Researcher: The surface this nanobody covers is an exposed strand, with neighbouring loops and a helix, on UPF0178 protein SY26_10020 from Rhodobacterales.

The target sequence is: MTTLFIDADACPVKAEAERVAVRMGVPMVLVCNGGLRMPTHPLVRLQIVSAGPDEADKWIADSCGPGDVVVTGDLPLADRCIKAGAAVLTHAGEVLDVRNIGPRLATRDLMADIRAADPFHKGGGAGFGKADRARFLQSLDRLLTAARRAG

The starting nanobody is: QVQLQESGGGLVQAGGSLRLTCALSERISSIYPLGWFRQPPGKEREFVASLDWFIRKRHYTDSVKGRFTISRDNAENTLYLQMNSLKTEDTAVYYCAANRRRVIGPGGYFDYWGQGTQVTVSS

How do they meet?

Modeller: Every structure and binding effect here is a computer prediction, not a measurement. Numbering runs sequentially along each chain, with no antibody scheme. The binder's CDR3 pairs backbone to backbone with target L46 and I48. CDR2 covers the patch around target V29 and W59 and forms a salt bridge with R45. Each round alters the parent, meaning the best design so far.

Researcher: What does R56L do in CDR2?

Modeller: Binder R56 lies against target M1, hydrogen bonding to its backbone and to T3. The variant is predicted to bind worse and is dropped. It cannot be placed reliably, but leucine's inability to make those side-chain bonds is a plausible cause.

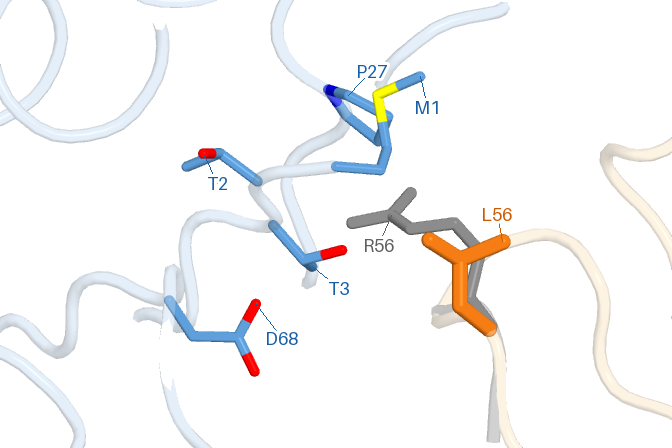
R56L near target M1, T3 and D68, with the old side chain gray, the new one orange and target residues blue. Dashes in these pictures mark polar contacts in a single prediction; a bond that most other predictions lack is treated as absent in the text.

Researcher: And G105L, in CDR3?

Modeller: The glycine only grazes target Q47 and I48. With leucine the design is predicted to bind better, and it becomes the parent. L105 rests against I48, probably adding a little hydrophobic contact, while binder I31 gains a backbone hydrogen bond to target R45.

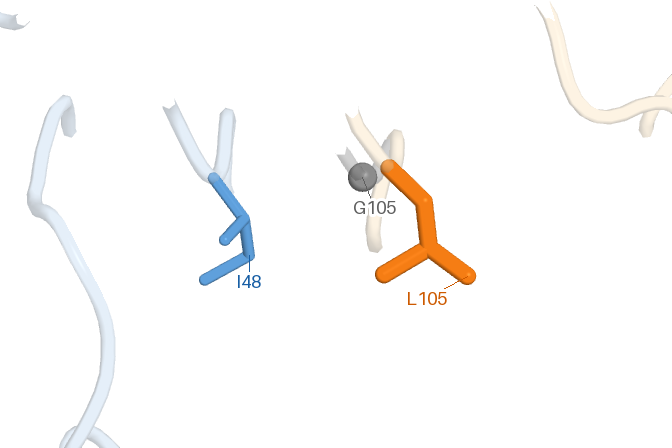
G105L beside target I48.

Researcher: What about Y32N with F110Y?

Modeller: In this parent, neither CDR1's Y32 nor CDR3's F110 keeps contact with the target. The pair is predicted to bind worse and is set aside. No dependable pose emerges, and the contacts offer no explanation.

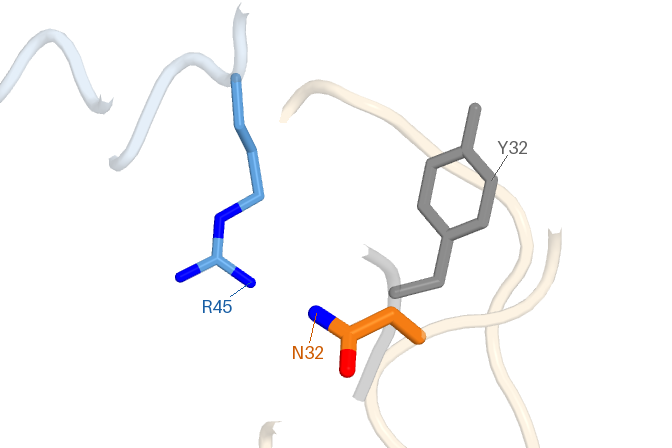
Y32N near target R45.

Researcher: How do V103I and I104R fare in CDR3?

Modeller: Binder V103 touches target M38 and L46. I104 lies across R45 and Q47 and makes the backbone bonds to L46 and I48. Predicted binding is worse, so the parent stays. Those contacts survive, but R104 brings positive charge close to target R45, and the binder's I31 and R56 each lose a hydrogen bond. Repulsion is a likely cause, though the substitutions are not separated.

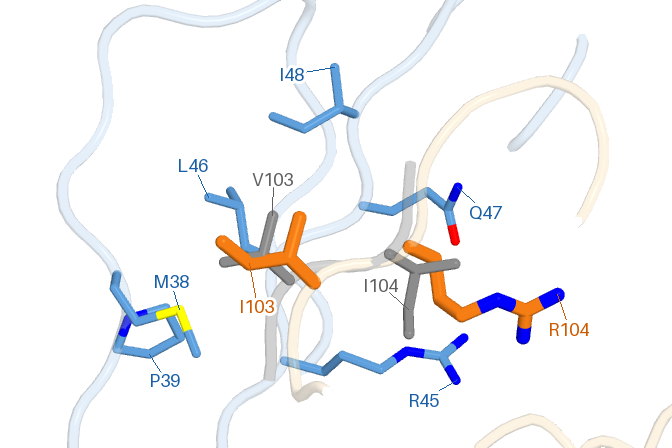
V103I and I104R beside target M38, R45, L46 and Q47.

Researcher: Suppose CDR2 takes F54H and R56H.

Modeller: F54 nestles among target P27, M28, V29, L43 and R45. R56 bonds to M1 and T3, and here forms a salt bridge with D68. This variant is predicted to bind far worse and is discarded. Its placement is uncertain. Histidine is more polar than phenylalanine, and shorter and less often charged than arginine, so either change could hurt.

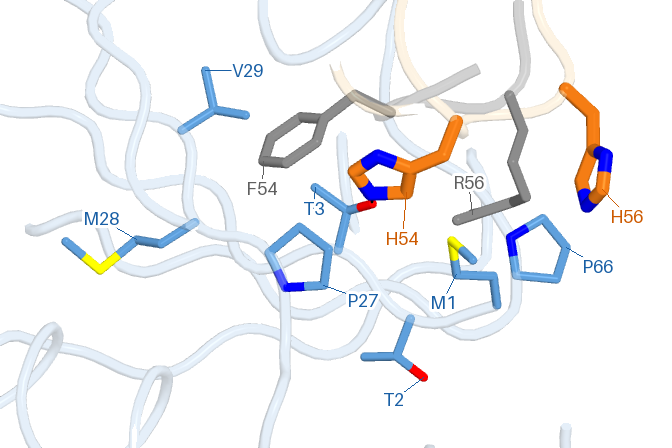
F54H and R56H near target M1, T3, P27 and V29.

Researcher: What happens with D52Y and V103Y?

Modeller: D52 is the CDR2 partner in the salt bridge to target R45, and V103 sits against M38 and L46. The design is predicted to bind far worse, leaving the parent in place. No trustworthy pose results. Tyrosine cannot supply the negative charge, and it may also crowd valine's space.

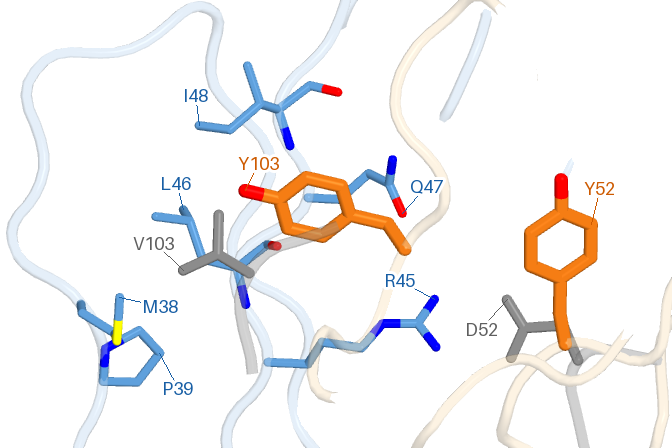
D52Y and V103Y, overlaid on the parent's pose, near target M38, R45 and L46.

Researcher: And Y32N together with P33I in CDR1?

Modeller: Y32 makes no lasting contact, and P33 just brushes target R45. This combination is predicted to bind better, and both are kept. The new residues touch no more than the old, and binder I31 loses its bond to R45, so contacts do not explain it. Replacing proline may let the loop settle differently.

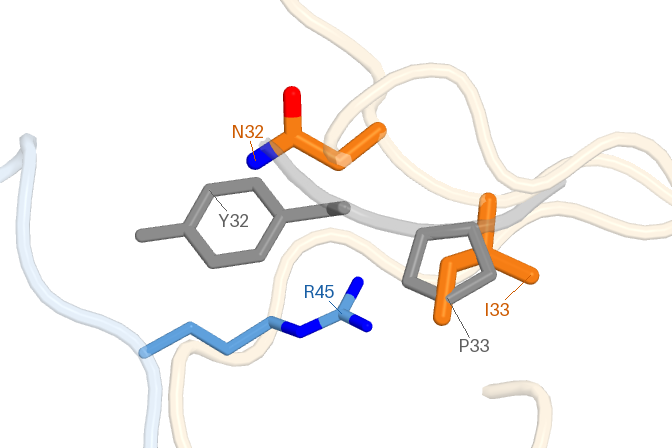
Y32N and P33I near target R45.

Researcher: What of D52W with I55H?

Modeller: Binder D52 pairs with target R45, while I55, also in CDR2, leans on target F5 and W59. The prediction is far worse binding, and neither is retained. The complex is too uncertain to inspect, but losing the charge pair and putting a polar ring against an aromatic, hydrophobic patch could both contribute.

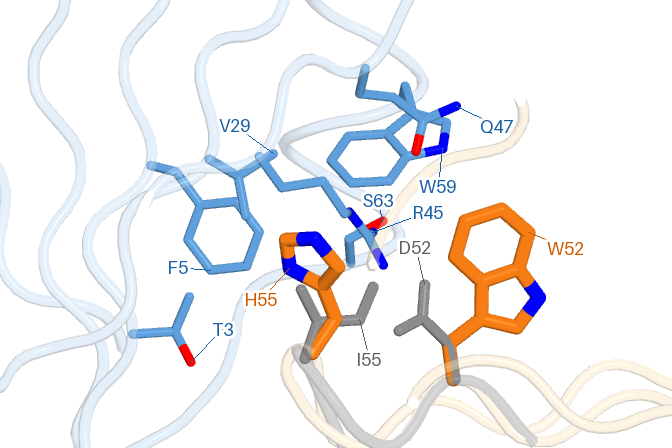
D52W and I55H, overlaid on the parent's pose, near target F5, R45 and W59.

Researcher: How about W53V and R101S?

Modeller: These lie in CDR2 and CDR3, and neither consistently reaches the target. Together they are predicted to bind better, giving a new parent. The replacements stay clear too, but binder V103 now touches target I48. The smaller side chains may help indirectly, through loop shape.

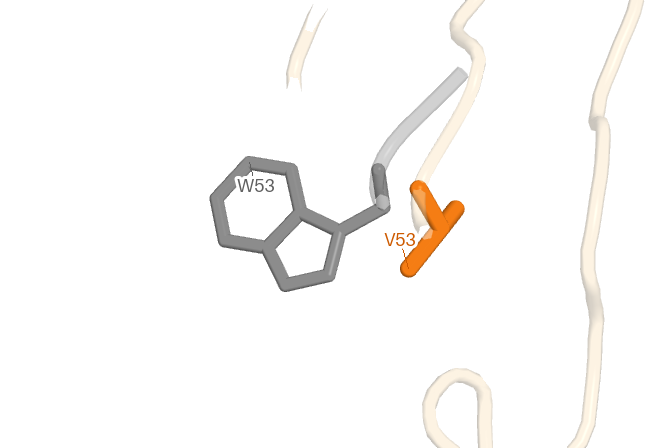
W53V, with no target residue close enough to draw.

Researcher: Does R100K matter?

Modeller: This CDR3 arginine has no regular partner on the target. The variant is predicted to bind about the same, so arginine stays. Lysine keeps the charge and likewise finds no partner.

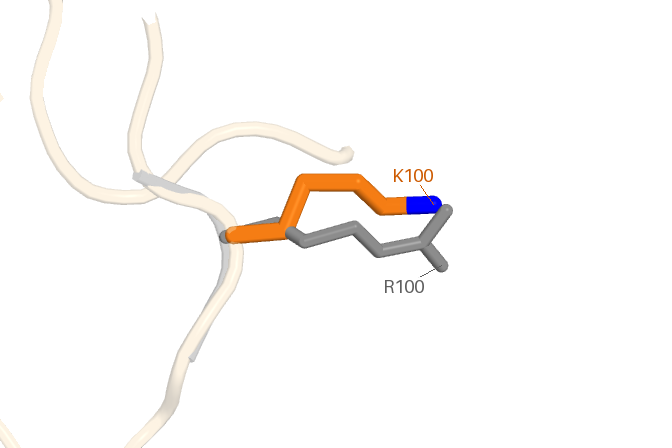
R100K, with no target residue close enough to draw.

Researcher: What comes of N32A and L105D?

Modeller: Binder N32 skims target R45, and L105 rests on I48. The pair is predicted to bind worse and is not adopted. A32 still skims R45, but D105 hardly meets I48, and binder P106 loses touch with target S50. A carboxylate probably suits that hydrophobic neighbour poorly, although alanine may share the blame.

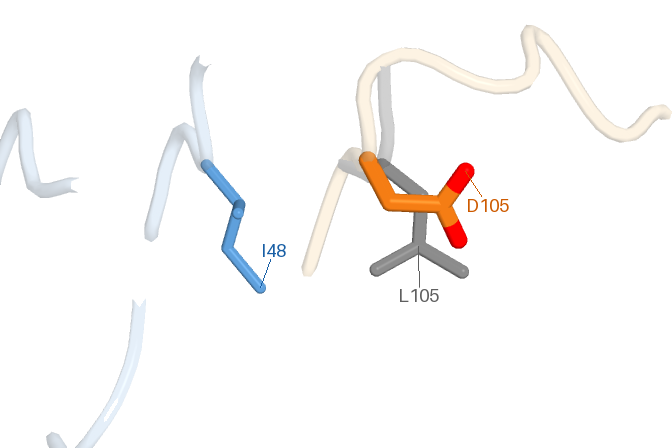
L105D beside target I48.

Researcher: And D52V with R56Y?

Modeller: D52 holds target R45, and R56 engages M1, T3 and D68. Binding is predicted to be far worse, so the parent stands. No reliable arrangement is found. Both salt bridges become impossible, which probably matters, but their shares cannot be separated.

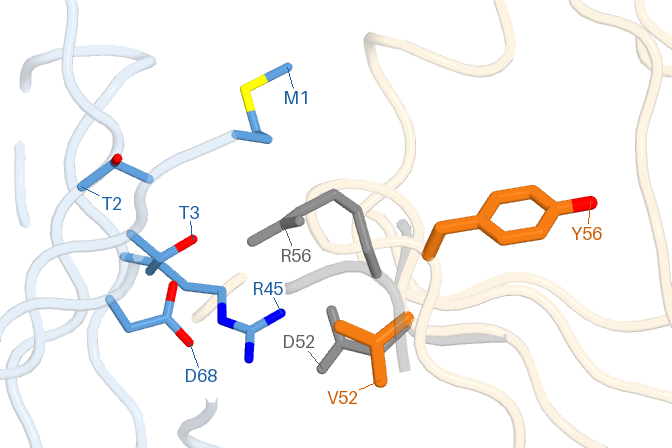
D52V and R56Y, overlaid on the parent's pose, near target M1, T3, R45 and D68.

Researcher: What do R58T and N99I bring?

Modeller: Neither CDR2's R58 nor CDR3's N99 has a persistent target contact. The resulting design is predicted to bind better and takes over as parent. The new residues also stay off the target. Binder R102 gains a hydrogen bond to the backbone of target V44, while L105 loosens from I48, suggesting a small rearrangement of CDR3.

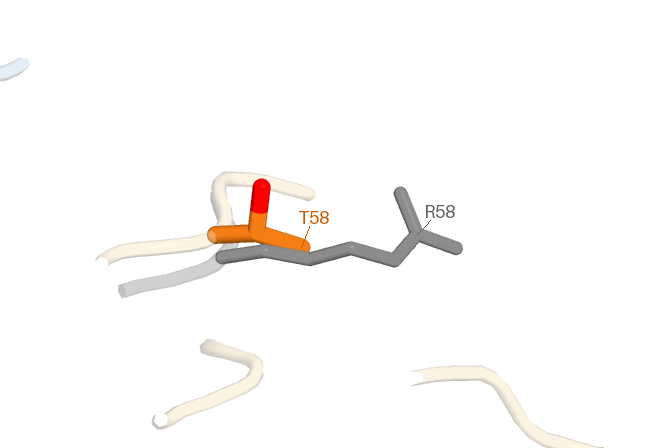
R58T, with no target residue close enough to draw.

Researcher: What about F54L alone?

Modeller: The binder's phenylalanine now spans target P27, M28, V29, L43, V44 and R45. With leucine, the design is predicted to bind worse, and F54 stays. Leucine reaches only P27 and R45, apparently underfilling the site. Binder N32 and R102 also lose hydrogen bonds to target R45 and V44, respectively.

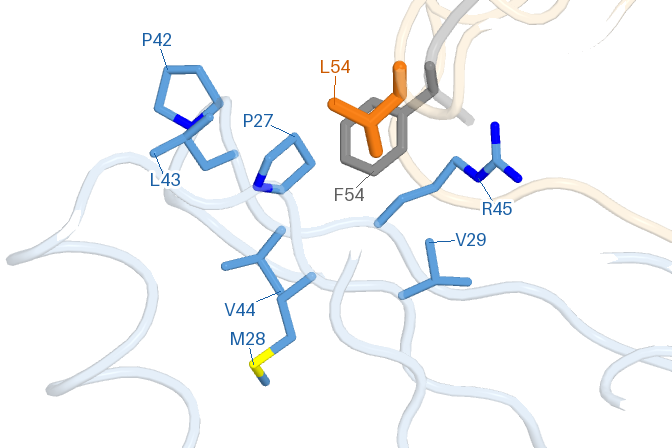
F54L among target P27, V29, L43 and R45.

Researcher: And F54W?

Modeller: It replaces the same ring on the same patch. Tryptophan is also predicted to bind worse and is dropped. It keeps phenylalanine's contacts and adds a backbone hydrogen bond to target T3, yet binder N32 and K57 lose their hydrogen bonds to target R45 and D62. The larger ring may displace its neighbours.

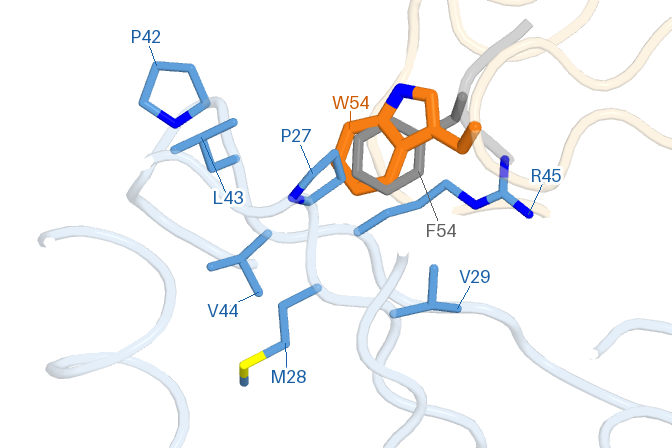
F54W among target P27, V29, L43 and R45.

Researcher: How does CDR3 take R102V and I104G?

Modeller: R102 touches target P42 and hydrogen bonds to the backbone of P39, H41 and V44. I104 covers R45 and Q47. This version is predicted to bind far worse and is rejected. Backbone pairing persists, but V102 otherwise touches only P39, and G104 has no side chain to cover the strand. Pairing alone appears insufficient.

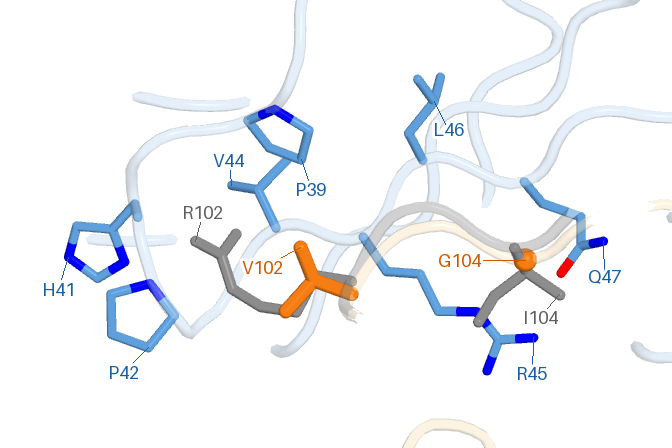
R102V and I104G near target P39, H41, R45 and Q47.

Researcher: What about R102N with L105G?

Modeller: Binder R102 has those same loop contacts, and L105 by now only grazes target I48. The design is predicted to bind much as before, so the parent is unchanged. N102 keeps the bonds to target V44 and L46, and G105 brushes Q47 and I48. A shorter hydrogen-bond donor may suffice at 102, and leucine's earlier benefit seems to depend on context.

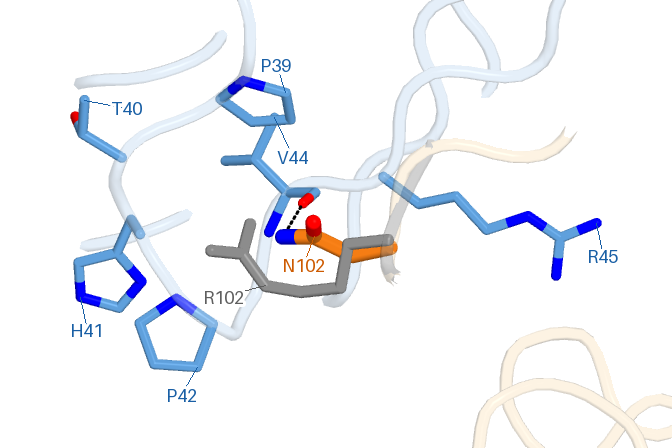
R102N near target P39, H41 and V44.

Researcher: And I104M?

Modeller: Binder I104 lies over target R45 and Q47 while pairing with L46 and I48. Methionine is predicted to bind worse and is not kept. It makes the same contacts, but binder K57 and R102 lose their bonds to target D62 and V44. Isoleucine's branched side chain, which favors strand geometry, may hold the loop more firmly.

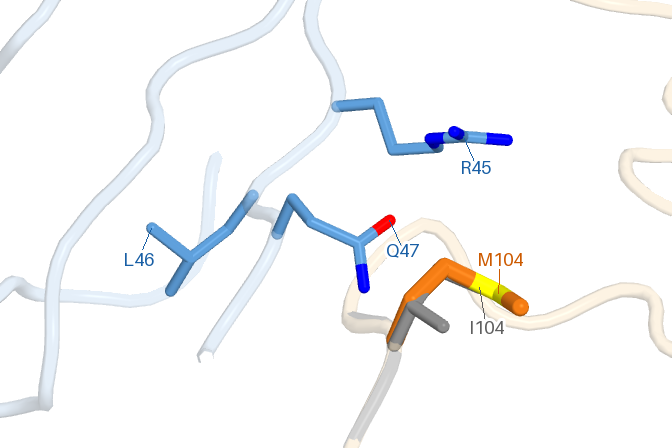
I104M beside target R45, L46 and Q47.

Researcher: Which design comes out best overall?

Modeller: The one carrying Y32N, P33I, W53V, R58T, N99I, R101S and G105L. It is predicted to bind far better than the start, with moderate confidence in its interface.

Its sequence is: QVQLQESGGGLVQAGGSLRLTCALSERISSINILGWFRQPPGKEREFVASLDVFIRKTHYTDSVKGRFTISRDNAENTLYLQMNSLKTEDTAVYYCAAIRSRVILPGGYFDYWGQGTQVTVSS

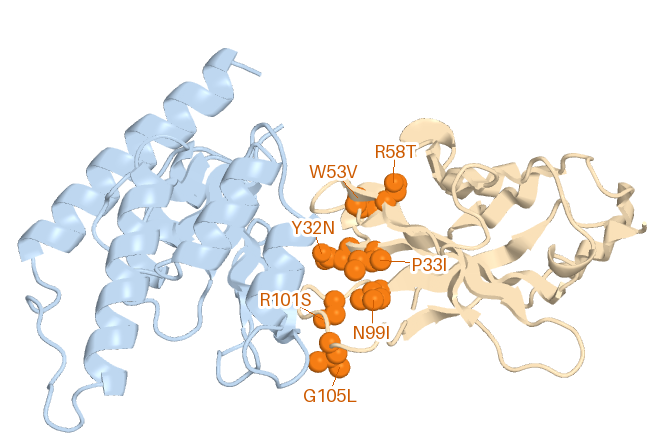
The whole final complex, target pale blue and binder pale orange, with side chains that differ from the start as orange spheres.

Researcher: So what does this target want from a binder?

Modeller: The predictions favor a CDR3 strand paired with target L46 and I48, with branched hydrophobic residues at binder 103 and 104 and probably a hydrogen-bond donor at 102. In CDR2 they favor phenylalanine at 54, over both leucine and tryptophan, and arginine at 56 beside target M1. They also support keeping D52 opposite target R45 and I55 against F5 and W59, though those change only in paired substitutions.

The patterns to avoid are removing that salt bridge, placing positive charge beside target R45, and putting an acid beside I48. Most retained substitutions make little direct contact, so the predicted gains seem to come from adjusting the loops around anchors that stay intact.